The target was a bacterial 5-formyltetrahydrofolate cyclo-ligase.

Target sequence: MPKTTIRETLLRQRRRLPADQCMSLSLEIQSYLMALDLFREADTLALYSPVQNEVYTEALFAEARQQKKRIVYPRVCGDDLEFVEVVSRSDLVHGYFGVLEPGEGPRVDVGEIDLLVVPGVAFDRVGHRLGYGKGFYDRALRAAPQSCRLAGLCFDFQWMTALPYDAHDVRMHAVVTEAGCRYCEQSRQ

Starting nanobody binder, numbered sequentially along its chain: EVQLLESGGGLVQPGGSLRLSCAASGFDFSKYFISWVRQAPGKGPEWVSGILIKYDIKYYARSVEGRFTISRDNSKNTLYLQMNSLRAEDTAVYYCAKLRRGKVSRNGSYFDHRGQGTLVTVSS

Every structure and outcome here came from a computed prediction, and none was confirmed by experiment.

## Trial 1: Positions 55 and 59

The first trial paired Tyr55Trp with Tyr59Ile in the binder's CDR2, and the calculation strongly disfavored it. Tyr55 had rested against the target's Ala59, Ala62, Glu63 and Gln66, hydrogen bonding to Glu63. Tyr59 had touched the target's Met23 and Tyr56 and hydrogen bonded to its Glu58. Both hydroxyls were now gone, but the variant could not be placed reliably, so the cause stayed uncertain. The starting design remained the parent sequence, the one on which further swaps were made.

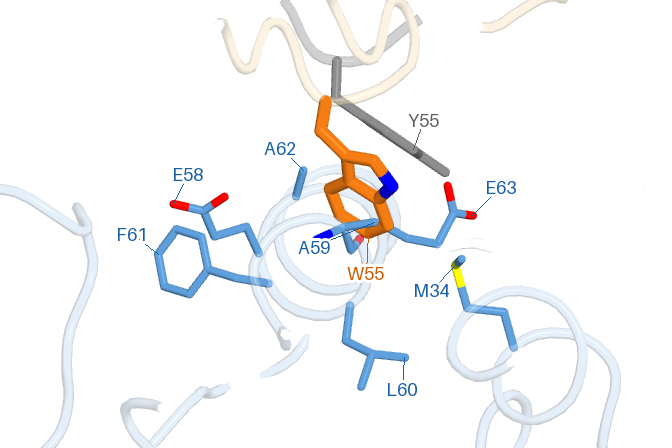
Tyr55Trp is overlaid on the earlier pose near target Ala59, Ala62 and Glu63, with the old side chain gray, the new one orange and target residues blue. These views use one predicted model apiece and draw its polar contacts as dashes; the text follows the consensus of the predictions, so the two can differ.

## Trial 2: Positions 55 and 107

Next came Tyr55Leu with Asn107His in CDR3, a pair predicted to destabilize the complex greatly. Leucine could not supply tyrosine's hydrogen bond to target Glu63, while Asn107 had held no steady contact to lose. That cast suspicion on position 55, though without a trustworthy pose or separate swaps, blame could not be assigned. Neither was kept.

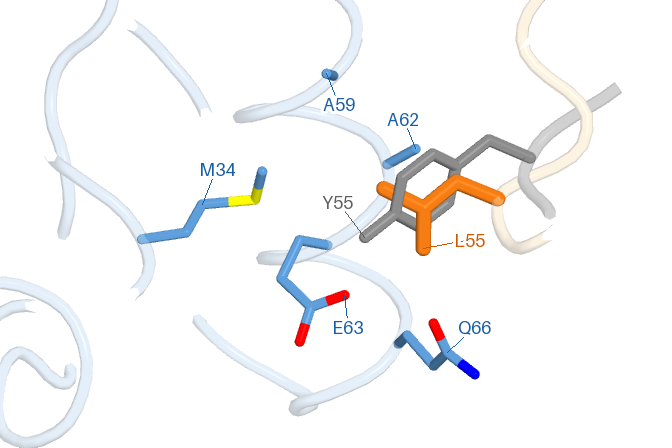
Here is Tyr55Leu beside target Met34, Ala59, Ala62, Glu63 and Gln66.

## Trial 3: Position 111

Phe111Tyr, in CDR3, was favored by the calculation. The phenylalanine had only grazed target Met23, whereas the tyrosine formed a hydrogen bond to target Asp20. The added hydroxyl probably gave an underused ring a way to engage the carboxylate. Nearby contacts adjusted too: binder Trp47 reached target Ala19, and binder Leu52 replaced Phe33 against target Leu27. Tyr111 entered the parent sequence.

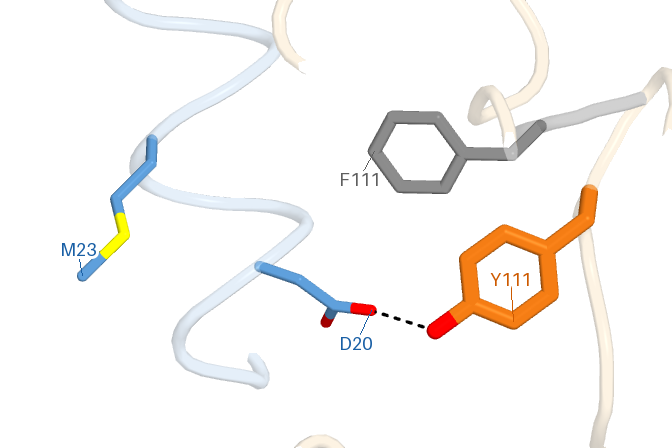
Phe111Tyr appears with target Asp20 and Met23.

## Trial 4: Position 106

Arg106Asp reversed a charge in CDR3 and was predicted to destabilize the complex. Neither side chain touched the target consistently, so the contacts did not explain the result. The parent sequence kept Arg106.

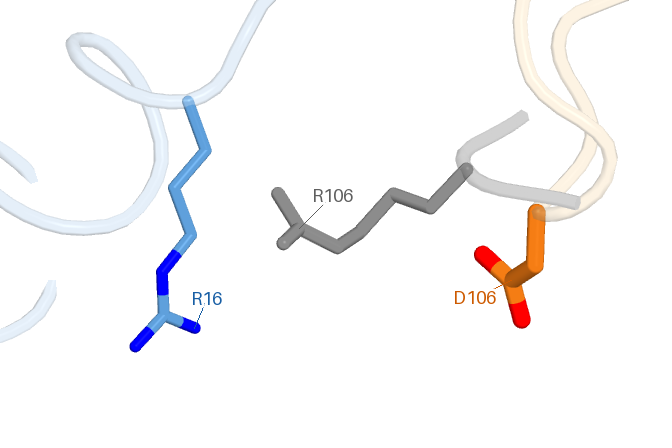
Arg106Asp is shown with target Arg16.

## Trial 5: Position 55

Tyr55Phe removed just a hydroxyl from CDR2, and the calculation disfavored it. The ring still lay against target Ala59, Ala62 and Glu63, and even reached Met34, but the hydrogen bond to Glu63 disappeared. This suggested that the hydroxyl contributed something the ring alone could not replace. Tyr55 stayed.

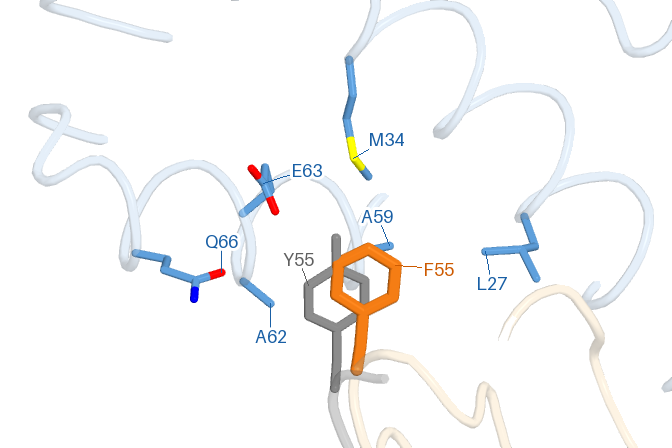
Tyr55Phe sits among target Met34, Ala59, Ala62 and Glu63.

## Trial 6: Positions 33 and 104

Together, Phe33Asn in CDR1 and Val104Ile in CDR3 were heavily disfavored by the calculation. Phe33 had covered target Asp20, Met23 and Ser24, while asparagine merely brushed Leu27. Isoleucine preserved valine's contact with target Leu25. The binder also shifted, and its framework Trp47 left target Met23. Trading a nonpolar ring for a polar amide was the likelier cause, although the swaps were not separated. Both were dropped.

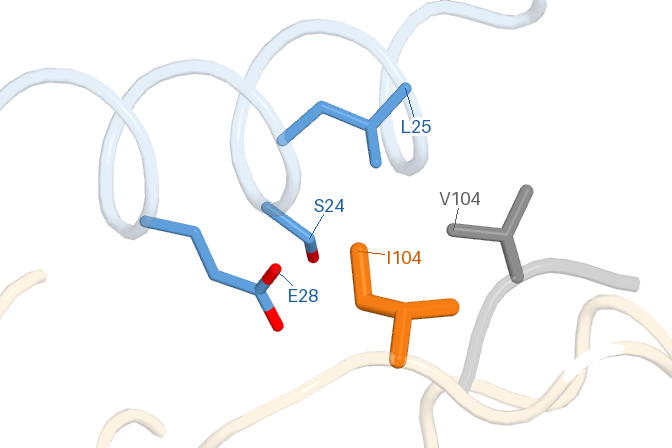
Val104Ile is shown near target Ser24, Leu25 and Glu28, with the old binder overlaid on the new pose.

## Trial 7: Position 103

Lys103Gln, in CDR3, left the predicted stability essentially unchanged. Lysine had skimmed target Gln21 and Leu25, and glutamine skimmed only Leu25. Such a marginal position apparently had little use for its charge. The parent sequence stayed as it was.

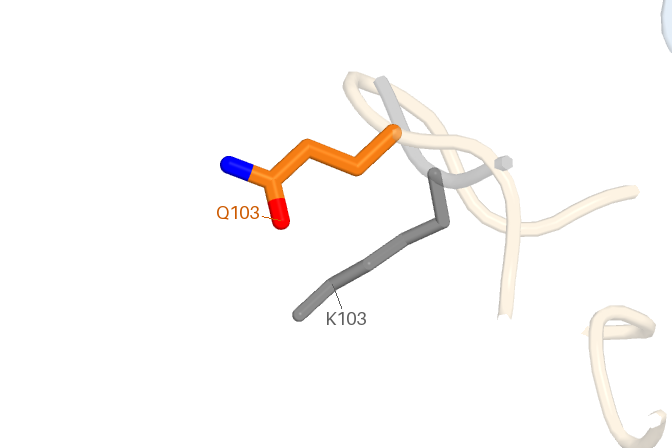
Lys103Gln appears with no target residue close enough to draw.

## Trial 8: Position 33

Phe33Val, in CDR1, was predicted to stabilize the complex. Valine kept the contact with target Met23 and gave up Asp20 and Ser24. Elsewhere, binder Tyr55, Ile57 and Arg101 gained contacts with target Gln66, Ala59 and Leu27, respectively, while binder Tyr59 lost its hydrogen bond to Glu58.

Why might valine have suited a position where the asparagine variant fared badly? Perhaps a smaller side chain let its neighbors settle against the target, provided it stayed nonpolar beside the methionine. Val33 was carried forward.

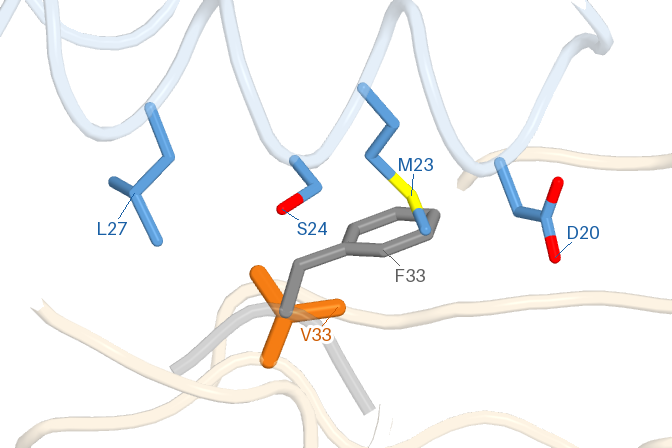
Here is Phe33Val with target Asp20, Met23, Ser24 and Leu27.

## Trial 9: Position 99

Leu99Gly, in CDR3, was disfavored by the calculation. Leucine had leaned on target Ser24, and glycine made no lasting contact. The swap probably left a gap and may have loosened the loop. Binder Tyr59 recovered its hydrogen bond to target Glu58, but that did not compensate, and the swap was discarded.

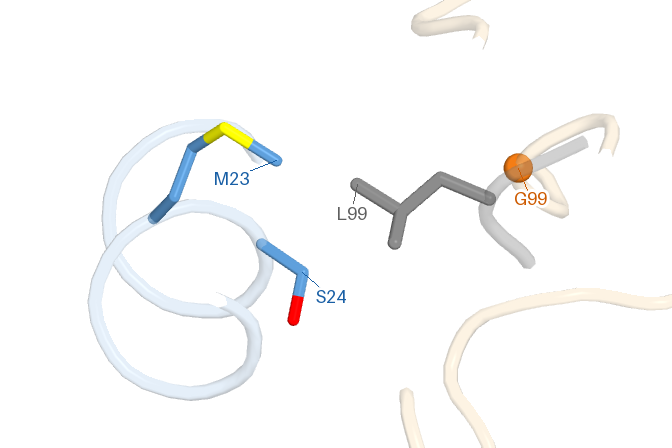
Leu99Gly is seen beside target Met23 and Ser24.

## Trial 10: Position 30

With Ser30Arg in CDR1, the calculation showed no real preference. Neither serine nor the longer, positively charged arginine engaged the target steadily, which fitted a position outside the interface. The parent sequence retained Ser30.

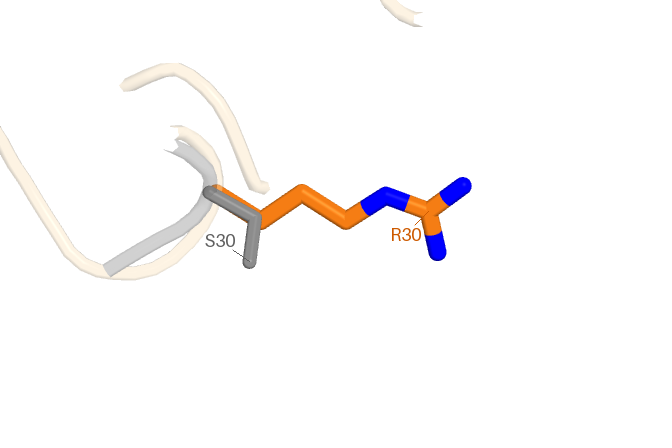
Ser30Arg is shown without target residues, as none lies near enough.

## Trial 11: Positions 52 and 110

Leu52Ile in CDR2 and Tyr110Asp in CDR3 were jointly predicted to destabilize the complex. Isoleucine touched target Leu27 as leucine had. Tyr110, however, had both rested against and hydrogen bonded to target Gln21, and aspartate did neither. That loss seemed the more plausible explanation, though an effect of isoleucine's branching could not be excluded. Neither swap was adopted.

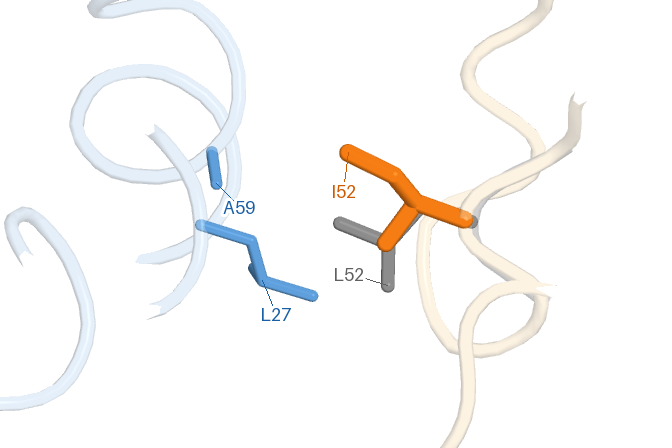
Leu52Ile appears with target Leu27 and Ala59.

## Trial 12: Position 54

Lys54Asp, a charge reversal in CDR2, was strongly disfavored by the calculation. Lys54 had formed a salt bridge with target Glu63 in the starting design, but touched it only lightly in the parent sequence. Aspartate made no steady contact, and binder Arg101 came away from target Leu27. Repulsion between the new carboxylate and Glu63 may explain why so faint a contact mattered so much. Lys54 remained.

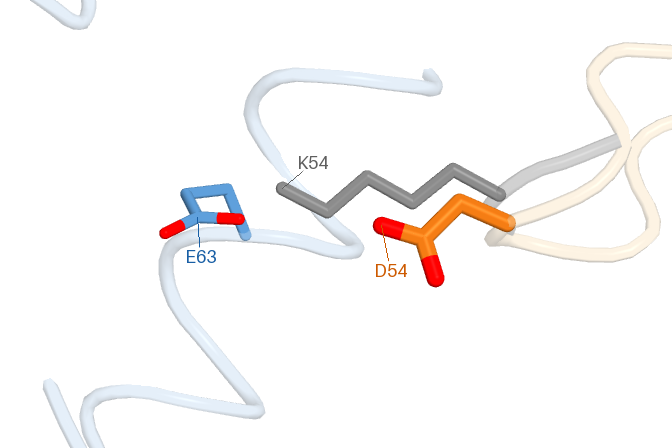
Lys54Asp is shown with target Glu63.

## Trial 13: Positions 55 and 104

Combining Tyr55Pro in CDR2 with Val104Leu in CDR3 was predicted to destabilize the complex severely. Tyr55 had lain along the target helix from Ala59 to Gln66, and Val104 against target Leu25. No dependable pose emerged for the variant. Proline lacked both the aromatic ring and the hydroxyl and might have distorted the loop, but leucine's share was unknown. The parent sequence was unchanged.

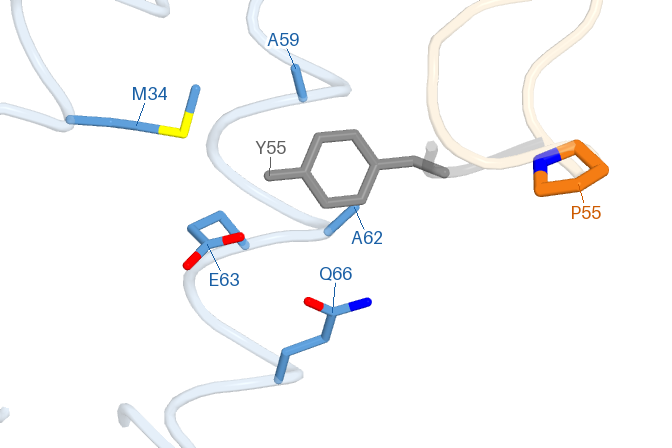
Tyr55Pro is overlaid on the earlier pose beside target Ala59, Ala62, Glu63 and Gln66.

## Trial 14: Positions 101 and 111

Arg101Gly and Tyr111Phe, both in CDR3, were sharply disfavored by the calculation. Arg101 had lain against target Leu27 and Glu28, with a salt bridge to Glu28 and a hydrogen bond to Ser31. Glycine scarcely reached Glu28. Phenylalanine surrendered the hydrogen bond to target Asp20, and neighboring binder Tyr110 lost hold of target Gln21. Both swaps probably contributed by stripping polar interactions from the loop, and both were set aside.

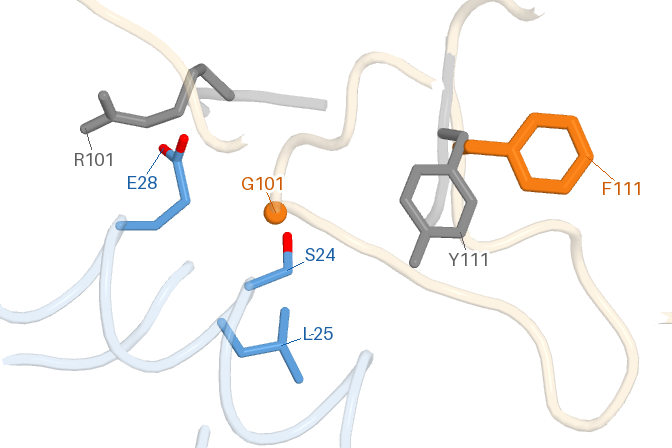
Arg101Gly and Tyr111Phe are shown with target Ser24, Leu25 and Glu28, with the old binder overlaid on the new pose.

## Trial 15: Positions 31 and 99

Lys31Gln in CDR1 came with Leu99Met in CDR3, and the pair was predicted to stabilize the complex. Position 31 had no steady contact before or after. Where leucine had met only target Ser24, methionine spread across Asp20, Met23 and Ser24, and binder Tyr110 gained a contact with target Leu25. The flexible, unbranched side chain plausibly fitted the helix surface better, although this trial could not credit either swap alone. Both joined the parent sequence.

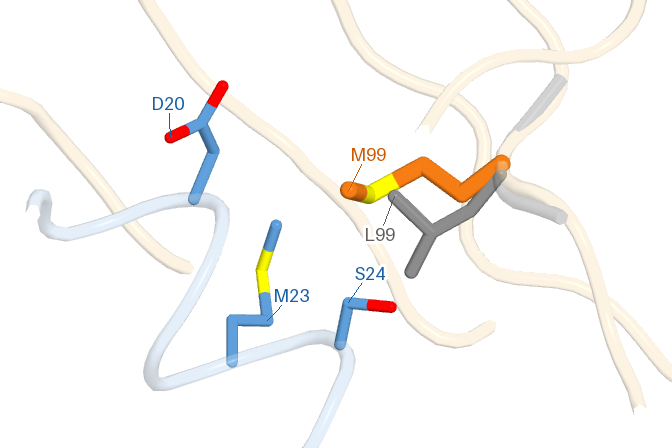
Here is Leu99Met beside target Asp20, Met23 and Ser24.

## Trial 16: Positions 99 and 101

When Met99Arg and Arg101Lys were made in CDR3, the calculation disfavored them by a wide margin. The variant's placement was too uncertain to read new contacts. Arginine may have been too bulky or polar for methionine's place by target Met23, and lysine may have failed to span target Glu28 and Ser31 as Arg101 had. Neither went forward.

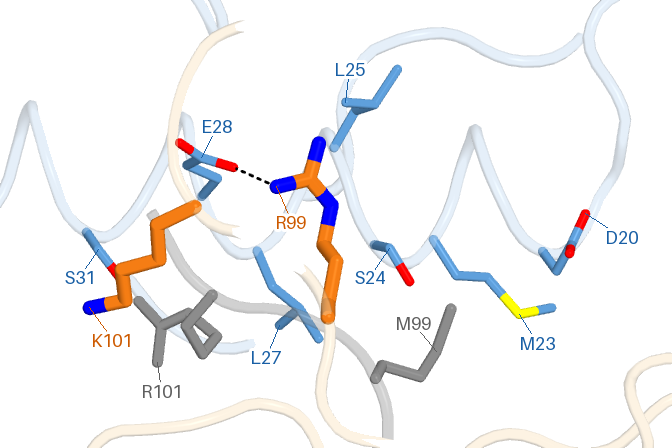
Met99Arg and Arg101Lys appear with target Asp20, Met23, Ser24, Leu27, Glu28 and Ser31.

## Trial 17: Position 111

Tyr111Asn, in CDR3, was predicted to destabilize the complex greatly. Tyrosine had touched and hydrogen bonded to target Asp20, whereas asparagine found no steady partner. Binder Arg101 also lost its hydrogen bond to target Ser31. Since asparagine could donate hydrogen bonds too, the position apparently needed reach as well as polarity. Tyr111 was retained.

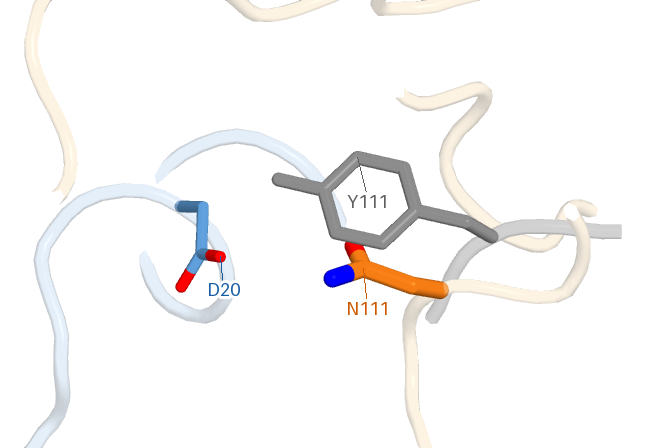
Tyr111Asn is seen with target Asp20.

## What the predictions favored

The best design carried Lys31Gln, Phe33Val, Leu99Met and Phe111Tyr. The calculation strongly favored it over the starting design, and its interface was predicted with confidence.

Final sequence: EVQLLESGGGLVQPGGSLRLSCAASGFDFSQYVISWVRQAPGKGPEWVSGILIKYDIKYYARSVEGRFTISRDNSKNTLYLQMNSLRAEDTAVYYCAKMRRGKVSRNGSYYDHRGQGTLVTVSS

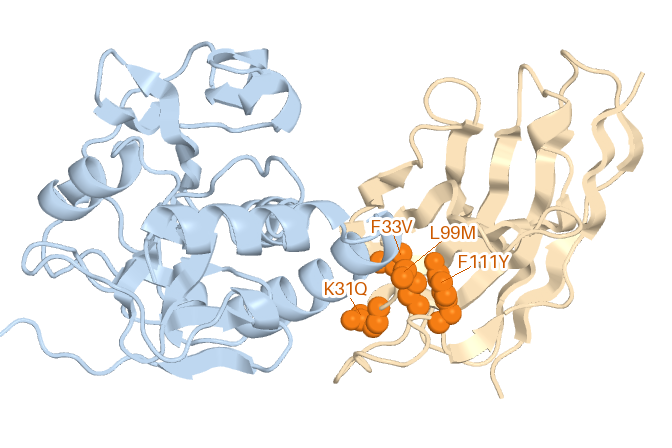
The whole final complex shows the target in pale blue and the binder in pale orange, with side chains that differ from the start as orange spheres.

So what did this target want from a binder? Along its helix from Ala19 to Ser31, the predictions favored well-fitted nonpolar side chains flanked by long polar ones. Binder Val33, Trp47 and Met99 gathered around target Met23, while binder Leu52 and Val104 met target Leu27 and Leu25. Around them, binder Tyr111 reached target Asp20, Tyr110 covered target Gln21, and Arg101 engaged target Glu28 and Ser31. Single swaps most directly supported a small nonpolar residue at 33, a substantial side chain at 99, and both ring and hydroxyl at 111.

On the target helix from Glu58 to Gln66, the predictions favored tyrosine at binder position 55, with its ring over the alanines and its hydroxyl at Glu63, and lysine over aspartate at 54. Not every hydrogen bond was essential, since the one from binder Tyr59 to target Glu58 vanished in a favored design. Binder positions 30 and 103 tolerated the swaps tried.

The changes to avoid, by these calculations, were aspartate at 54 or 106, glycine at 99, and any loss of tyrosine at 55 or 111. Paired swaps also argued, less directly, against polar or charged replacements at 33 and 99, and against giving up Arg101 or Tyr110.